# Reshaping an antibody interface against β-L-arabinobiosidase

The target was a sequence from β-L-arabinobiosidase (HypBA2) of Bifidobacterium longum subsp. longum. Its site combined β-strands and neighbouring loops, offering charged, polar and aromatic side chains.

Target sequence: TNVDSASKSTTNVAKDADVTGTTYAEKDTNYPAKNAVDGKTVMESFWGTKGSENKTDTLNIKFKDGKQKIDDIRLYFYQSSSSQTISGYAEPANYKLEYQKDDGTWAPIADQVRTPNYAGANYNRIQFTPVETTTIRVTFTPQAGMAVGVKEIEAYNT

Starting antibody Fv: VH: QVQLVQSGAEVKKPGASVKVSCKAFGYTFTGHYLHWVRQAPGQGLEWVGWINPNSGDTNYAQKFQGRVTMTRDTSISTAYMELSRLRSDDTAVYYCARVRWGYDAFDIWGQGTMVTVSS VL: DIQMTQSPSSVSASVGDRVTIACRASQSISSWLNWYQQRPGKAPQLLIYAASSLQSGVPSRFSGSGSGTDFTLTINSLQPEDFATYYCQQSYYTPWTFGGGTKLEIK

Co-folded model of the target and the binder:
């Protein structure tokens, strides 16, 4: 029997996370970083980088319940369309995932399987060798002439 | 087997252009960025830029902006790098390299293409 | 741009020796640091990615360490095939940049 599989969490541990340390923070945009962890994947609730002069921007996610074991991150991007009033957003050209080690230093998340391979326009699932951490961060490189909008980031132990 | 195979050596005069090809085998061409890196004789490695073969988007080192054009033909799984207004300090071996997904490291390299620029 | 400083520029060593090669970034690159081996007349080959992760097929005598700005490649018990030039490379921020290389020569 799979008693160990019954102990796995289906809880999104990134929900309501502390986003302090996010570049281009709440004071710099109308689409604050807390929108990426509010549990909503709807079009108007996103962290947006429009107006940022940075070459990349980083979303910092400190789990509210401290150290967690995770192996599955889900990213939901906002993209502008003809049916929406908010312009200039597209999925990033690249995103980098890191976790914070116990000594406070950062390491890339290893052995990733991304679905889809490049940033998809909306939903992206990243599975990886489990890490135990209090904090993850994701650094986004935008497409030329565009900004990045993150509707939600979720983290799971699956 | 996964590999990148590049076009042959080129000899050019200053002011000319060169176009180097890089054909991918053994993996889904549009599933990975391709980068170009050069190495002058006896020197280290220098990054030129990348292309996303899926979208055609590019990013070039500022040193090459305005002189380099990276393109691809997805029907034959081939990327190209064209460098114009050549000068003697462009003499180098030019490599294409595939980026390992998620780690941003060059896991597969082409064999290199020597471009010699001489007056 | 991020400058990568590699030392020493060359090292002479014997089979069986332990060698360390240093790489310093001009600003923090977290752990986005790769190491490559280049044998004469050949393209570079990936050894280490993400500062310390060993590429598949690379012997365990190679190891990497460090984060932030200071990184080290260690080769334990050198073998004849290890005499080559080694490059560090940051992939944190474009343009991606390489160290100047370390040529490892037989003593």
């Amino acid at each position: 029997t799979n008693v160990d599989s019954a102990s796995k969490s289906t809880t999104n541990v990134a929900k309501d996370a502390d986003v302090t340390g996010t570049t281009y923070a709440e004071k710099d945009t109308n689409y604050p970083a807390k929108n990426a962890v509010d549990g909503k994947t709807v079009m108007e609730s996103f962290w947006g980088t429009k107006g940022s002069e940075n070459k990349t921007d980083t979303l910092n996610i400190k789990f509210k319940d401290g150290k967690q074991k995770i192996d599955d991150i889900r990213l939901y991007f906002y993209q502008s369309s003809s049916s929406q009033t908010i312009s200039g957003y597209a999925e990033p050209a690249n995103y980098k995932l890191e976790y914070q080690k116990d000594d406070g230093t950062w390491a890339p998340i290893a052995d990733q399987v991304r679905t889809p391979n490049y940033a998809g326009a909306n939903y992206n699932r990243i599975q990886f060798t489990p890490v135990e951490t209090t904090t993850i961060r994701v650094t986004f490189t935008p497409q030329a002439g565009m900004a990045v909008g993150v509707k939600e980031i979720e983290a799971y132990n699956t | 087997q996964v590999q990148l195979v590049q076009s042959g050596a080129e000899v050019k005069k200053p002011g000319a252009s060169v176009k180097v090809s890089c054909k991918a085998f053994g993996y889904t061409f549009t599933g990975h960025y391709l980068h170009w890196v050069r190495q002058a004789p006896g020197q280290g490695l220098e990054w030129v830029g990348w292309i996303n073969p899926n979208s055609g988007d590019t990013n070039y080192a500022q040193k090459f902006q305005g002189r380099v054009t990276m393109t691809r033909d997805t029907s034959i799984s081939t990327a190209y790098m064209e460098l114009s207004r050549l000068r003697s300090d462009d003499t180098a071996v030019y490599y294409c390299a595939r980026v390992r997904w998620g780690y941003d490291a060059f896991d597969i390299w082409g064999q290199g293409t020597m471009v010699t620029v001489s007056s | 741009d991020i400058q990568m400083t590699q030392s020493p520029s060359s090292v002479s060593a014997s089979v069986g020796d332990r060698v360390t090669i240093a790489c310093r970034a001009s600003q923090s690159i977290s752990s986005w640091l790769n190491w490559y081996q280049q044998r004469p007349g050949k393209a570079p080959q990936l050894l280490i990615y993400a500062a310390s992760s060993l590429q598949s097929g690379v012997p365990s005598r190679f190891s990497g360490s460090g984060s932030g700005t200071d990184f080290t490649l260690t080769i334990n018990s050198l073998q004849p095939e290890d005499f080559a030039t080694y490059y560090c490379q940051q992939s944190y921020y474009t343009p991606w940049t390489f160290g100047g290389g370390t040529k490892l020569e037989i003593k």

Binder residues are marked HC (heavy chain) or LC (light chain), and unmarked residues belong to the target. Numbering is sequential along each chain. All structures and outcomes were computed, and none was confirmed by experiment.

Initially, LC W32 lay against K96, E98 and P108, HC D104 formed a salt bridge with K96, and HC W101 covered R114, N117 and Y118. Each candidate was built from the best design so far, the incumbent.

## Candidate 1

The LC substitutions were W to Y at positions 32 and 96. LC W32 had hydrogen-bonded to E98 besides packing against it, while LC W96 had no stable contact. Predicted affinity worsened sharply.

No reliable pose emerged, so contacts could not explain the loss. The starting design remained the incumbent.

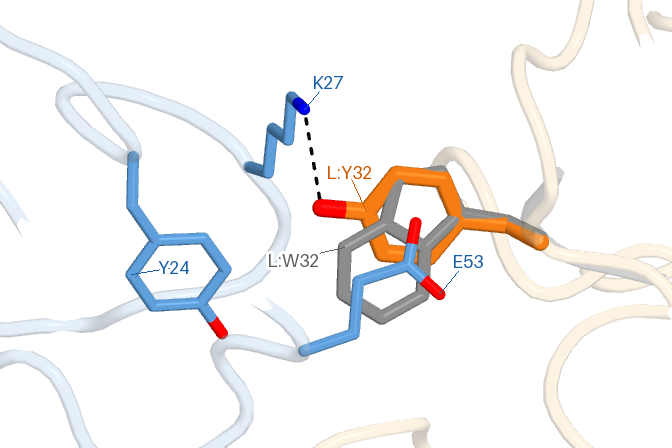
LC W to Y at position 32, with the old binder overlaid on the new pose near Y24, K27 and E53 (old side chain gray, new orange, target blue). Throughout, dashed lines are the polar contacts of just the one model drawn; some don't hold up in repeat predictions, and the text doesn't count them.

## Candidate 2

The LC received S to R at position 53 and Y to W at position 92. The serine had no steady partner, and the tyrosine had grazed K96. With these substitutions, modelled binding appeared enhanced.

LC R53 packed against A110 and LC W92 against K96, although HC Y103 lost its hydrogen bond to the D111 backbone. The larger side chains probably buried more surface. Both were carried forward.

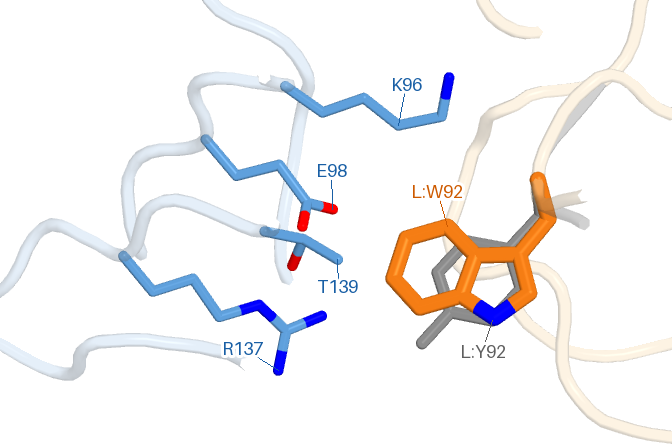
LC Y to W at position 92, beside K96, E98, R137 and T139.

## Candidate 3

The LC substitutions were Q to E at position 27, W to Y at position 32 and T to Y at position 94. LC Q27 had no stable contact, LC W32 had covered K96, E98 and P108, and LC T94 had brushed K55. In this variant, predicted recognition about equalled the incumbent's.

LC E27 formed a salt bridge with K55, and LC Y94 grazed N94. LC Y32 kept the packing but hydrogen-bonded to the L97 backbone instead of E98. The HC gained bonds to D111 and Q112 while losing contacts with A93 and Y118, perhaps an even trade. Nothing was kept.

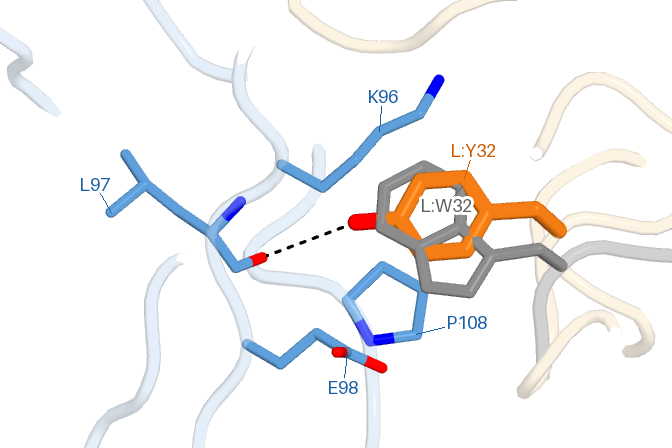
LC W to Y at position 32, beside K96, L97, E98 and P108.

## Candidate 4

HC Y to F at position 33, D to L at position 57 and G to Y at position 102 accompanied LC W to Y at position 32. HC Y33 had engaged Y118 and the A93 backbone, HC D57 nothing steadily, and HC G102 had skimmed I109, Q112 and R114. LC W32 had bonded to E98. Set against the incumbent, computed binding was far inferior.

The hydrogen bonds to A93 and E98 disappeared. HC Y102 pressed against D111 and Q112, while HC N54 and HC W101 stopped packing against Y118. Bulk replacing glycine may have shifted the loops. The incumbent stood.

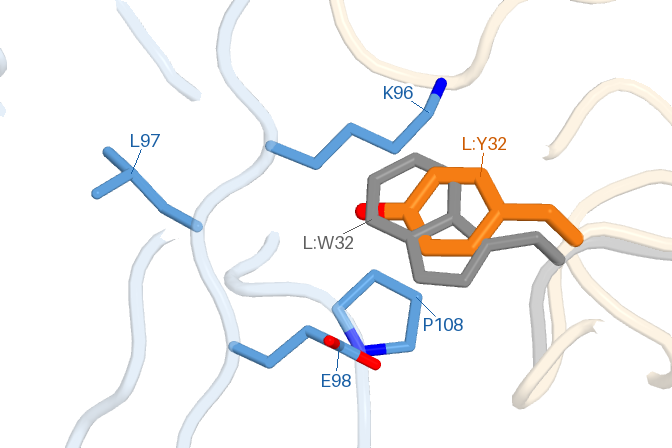
LC W to Y at position 32, with K96, L97, E98 and P108.

## Candidate 5

The HC received H to L at position 32 and G to Q at position 102, and the LC received S to W at position 30 and S to H at position 31. The HC residues had touched the target only lightly, whereas the serines had hydrogen-bonded to E98 and the W106 backbone, respectively. Expected affinity fell steeply.

The binder could not be placed with confidence and was set aside. Larger side chains may not have fitted where glycine and serine had sat.

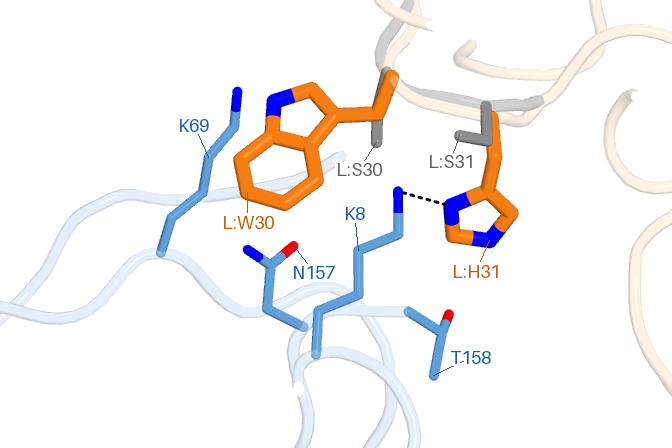
LC S to W at position 30 and S to H at position 31, with the old binder overlaid on the new pose near K8, K69, N157 and T158.

## Candidate 6

The LC substitutions were W to Y at positions 32 and 92 and R to Y at position 53. Both tryptophans had rested against K96, and the arginine against A110. In their new form, predicted binding appeared greatly diminished.

The pose was uncertain, leaving reduced packing around K96 as only a possible cause. The incumbent was retained.

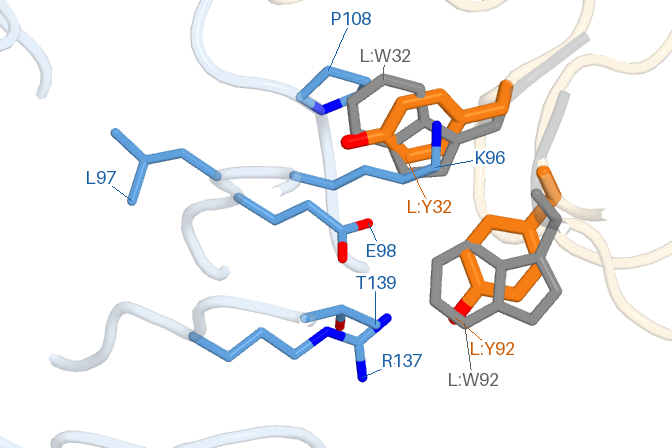
LC W to Y at positions 32 and 92, near K96, E98, P108 and T139.

## Candidate 7

The LC received Q to E at position 27, T to Y at position 94, and W to Y at positions 32 and 96. LC W32 had covered K96, E98 and P108, LC T94 had grazed K55, LC W96 had grazed K96, and LC Q27 had no steady partner. In this variant, modelled recognition improved over the incumbent's.

LC Y94 and LC Y96 hydrogen-bonded to N94, and the former also packed against T141. LC E27 brushed K55, LC Y32 bonded to the L97 backbone, and HC Y103 gained bonds to the I109 and D111 backbones. Only LC Y96 distinguished this design from candidate 3, suggesting that its hydroxyl helped in this setting. All four substitutions were carried forward.

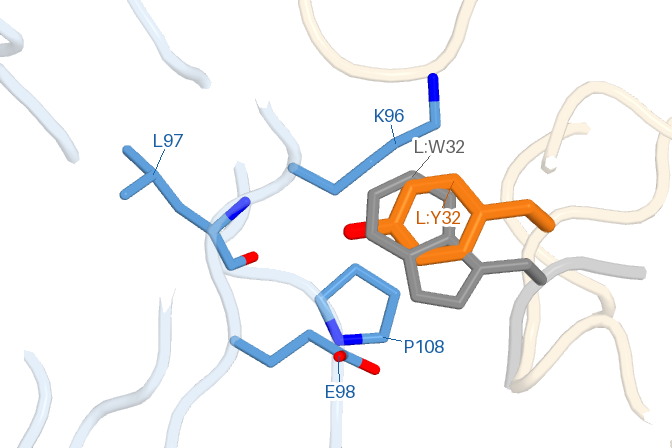
LC W to Y at position 32, alongside K96, L97, E98 and P108.

## Candidate 8

HC R to P at position 100 was paired with LC Y to W at position 96. The arginine had skimmed D111, and the tyrosine had bonded to N94. Compared with the incumbent, predicted binding was essentially indistinguishable.

Neither new residue held a contact. LC S31 regained a bond to the W106 backbone and HC N54 moved from Y118 to N117, so rearrangement may have compensated. The incumbent stayed.

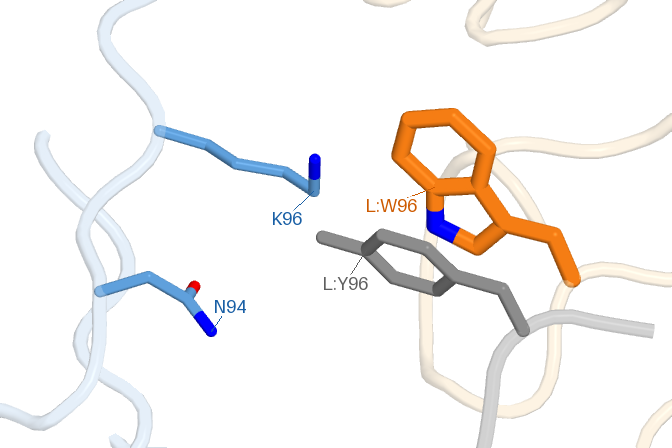
LC Y to W at position 96, near N94 and K96.

## Candidate 9

HC D to N at position 57 accompanied LC Y to W at position 96. The aspartate had no stable partner, while the tyrosine had bonded to N94. Computed affinity was roughly maintained.

HC N57 found no steady contact, and LC W96 grazed K96. The tyrosine's bond again seemed replaceable, perhaps because LC S31 recovered its bond to W106. Neither substitution was kept.

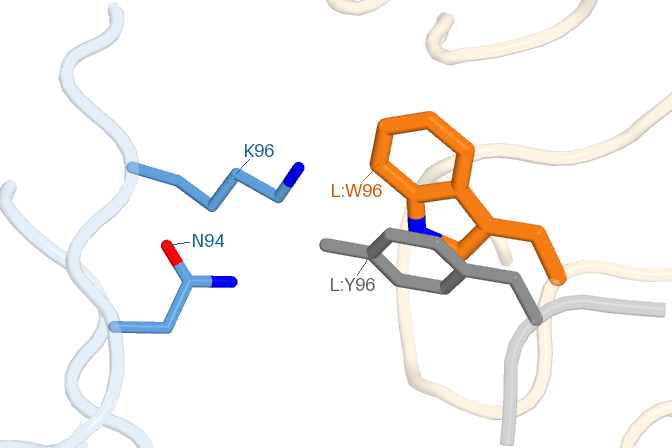
LC Y to W at position 96, beside N94 and K96.

## Candidate 10

The substitutions were HC W to L at position 101, LC W to E at position 92 and LC Y to E at position 93. HC W101 had covered R114, N117 and Y118; LC W92, K96 and T139; and LC Y93, K55, T56 and T141. With these changes, modelled binding appeared much diminished.

No dependable pose was found. Glutamates might seem suited to the nearby lysines, but charge probably could not replace so much aromatic packing. The incumbent stood.

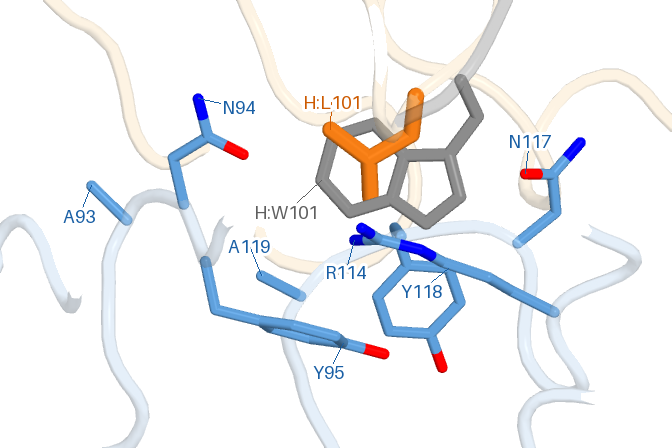
HC W to L at position 101, near N94, R114, N117 and Y118.

## Candidate 11

HC D to N at position 57 and R to Y at position 100 joined LC Y to T at position 93. HC D57 had no steady partner, HC R100 had brushed D111, and LC Y93 had lain against K55, T56 and T141. In this variant, predicted recognition surpassed the incumbent's.

HC N57 hydrogen-bonded to Q143, and the LC Y94 backbone to K55. HC Y100 merely grazed Q112, as LC T93 did K55 and T56. The new bonds may have outweighed the lost packing, although the same asparagine had found no partner in candidate 9. All three substitutions were carried forward.

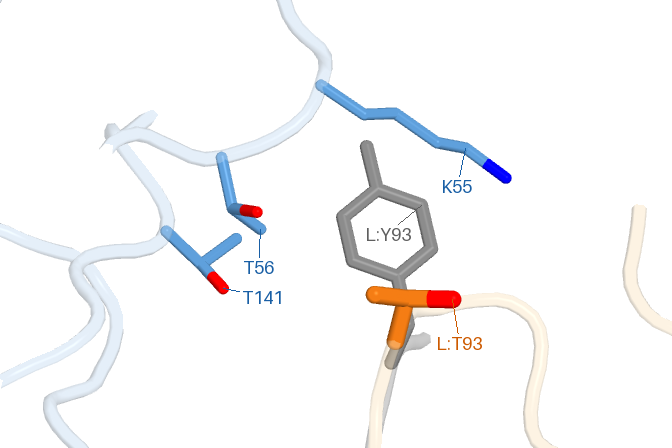
LC Y to T at position 93, beside K55, T56 and T141.

## Candidate 12

HC N to F at position 52 was combined with LC W to E at position 92. The asparagine had skimmed Y118, and the tryptophan had spanned K96, E98 and T139. Set against the incumbent, expected binding was far inferior.

The binder had no trustworthy placement and was discarded. Glutamate may have sacrificed packing and been repelled by E98, though its effect was not isolated.

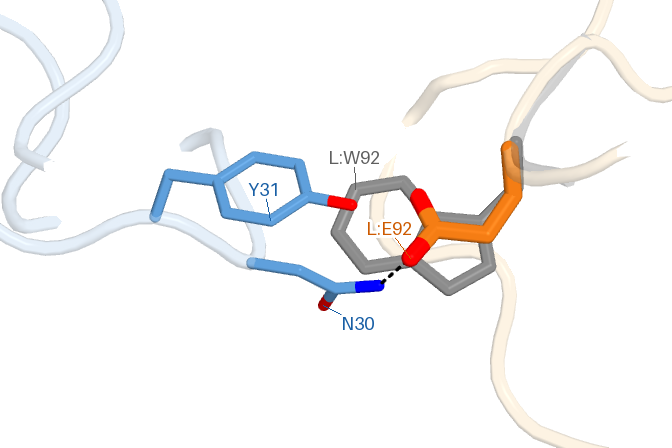
LC W to E at position 92, with the old binder overlaid on the new pose near target N30 and Y31.

## Candidate 13

The HC received H to Y at position 32, Y to A at position 33, Y to W at position 100 and W to Y at position 101. HC H32 had no stable contact, HC Y33 had bonded to the A93 backbone, HC Y100 had grazed Q112, and HC W101 had covered R114 and N117. Predicted affinity improved.

HC W100 packed against Q112 and R114, and HC Y101 against N117 and Y118. HC Y32 brushed N117, HC A33 had no partner, and HC D104 gained a hydrogen bond to N94. The exchanged rings plausibly covered this surface more fully, with the broad indole suiting arginine. All four substitutions were kept.

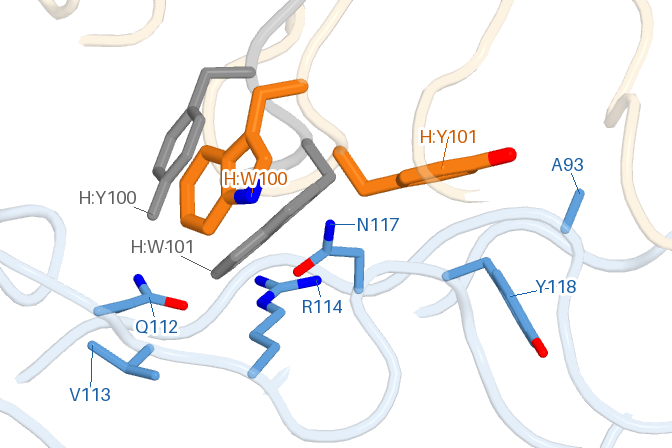
HC Y to W at position 100 and W to Y at position 101, near Q112, R114, N117 and Y118.

## Candidate 14

The HC substitutions were N to M at position 59 and W to E at position 100. The asparagine had skimmed A93, P142 and A144, and the tryptophan had rested against Q112 and R114. With this pair, computed binding appeared diminished.

HC M59 only grazed A93 and P142, and HC E100 made no lasting contact, even with R114. Lost ring packing was a likely cause. The incumbent remained.

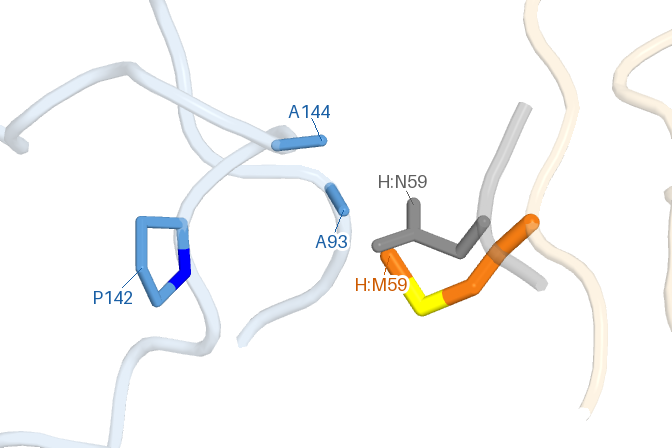
HC N to M at position 59, beside A93, P142 and A144.

## Candidate 15

The HC received Y to H at position 32 and G to S at position 102. The old residues had lightly touched N117 and R114, respectively. In this variant, modelled recognition was poorer than the incumbent's.

HC H32 still brushed N117, and HC S102 packed against Q112, but the hydrogen bonds from HC D104 to N94 and LC Y94 to K55 vanished. Glycine may have allowed a loop shape that even serine disturbed. Neither substitution was kept.

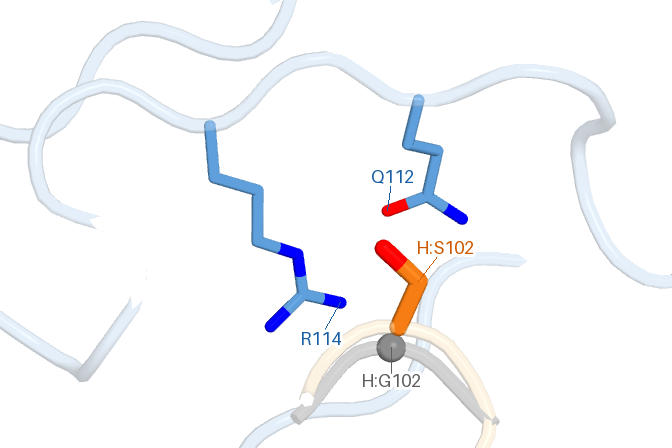
HC G to S at position 102, near Q112 and R114.

## Candidate 16

The LC substitutions were R to L at position 53 and T to D at position 93. The arginine had lain against A110, and the threonine had grazed T56. Compared with the incumbent, predicted binding was inferior.

LC L53 held no contact, and LC D93 only brushed K55 and T56. The salt bridge from LC D1 to K55 disappeared, as did LC W92 packing against T139. These losses apparently outweighed new contacts between HC Y101 and N94. The incumbent stood.

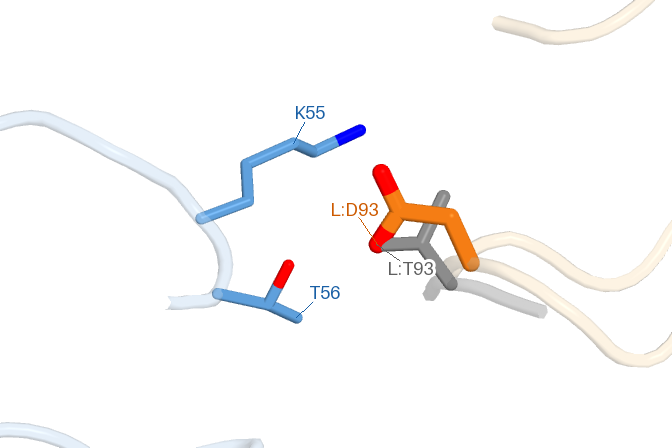
LC T to D at position 93, beside K55 and T56.

## The resulting design

Candidate 13 was the best overall, with a confidently modelled interface and far better predicted binding than the start. It combined the substitutions of candidates 2, 7, 11 and 13.

Final sequence: VH: QVQLVQSGAEVKKPGASVKVSCKAFGYTFTGYALHWVRQAPGQGLEWVGWINPNSGNTNYAQKFQGRVTMTRDTSISTAYMELSRLRSDDTAVYYCARVWYGYDAFDIWGQGTMVTVSS VL: DIQMTQSPSSVSASVGDRVTIACRASESISSYLNWYQQRPGKAPQLLIYAASRLQSGVPSRFSGSGSGTDFTLTINSLQPEDFATYYCQQSWTYPYTFGGGTKLEIK

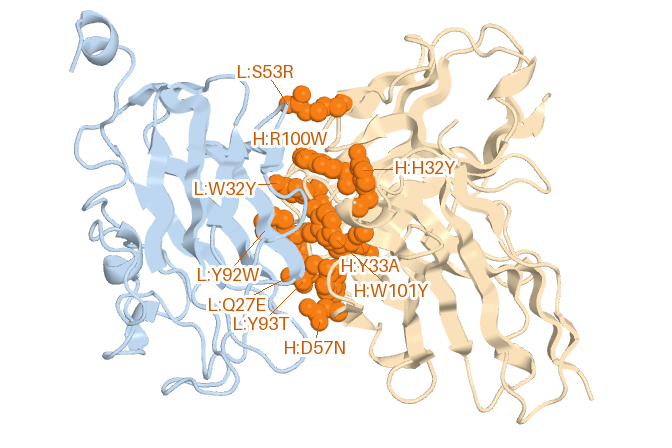
The final complex, with the target pale blue, the binder pale orange and side chains differing from the start as orange spheres.

## What this target wanted

Around K96, E98 and P108, the predictions favored aromatic packing from LC Y32, LC W92 and HC Y103, supported by a negative charge at HC D104 and a small hydrogen-bonding side chain at LC S30. Across Q112, R114, N117 and Y118, they favored the adjacent rings of HC W100 and HC Y101.

At the edges, the preferred design placed the long LC R53 against A110, the LC Y94 ring against T141, and the amides of HC N54 and HC N57 beside Y118 and Q143. The bond from LC Y96 to N94 seemed useful but replaceable.

The predictions disfavored designs with glutamate at LC 92 or HC 100, a side chain replacing HC G102, or bulky residues at LC 30 and 31. Because substitutions came in groups, these preferences remained inferences, and context mattered: tyrosines at LC 32 and 96 sharply lowered predicted binding in the starting design, yet both belonged to the best one.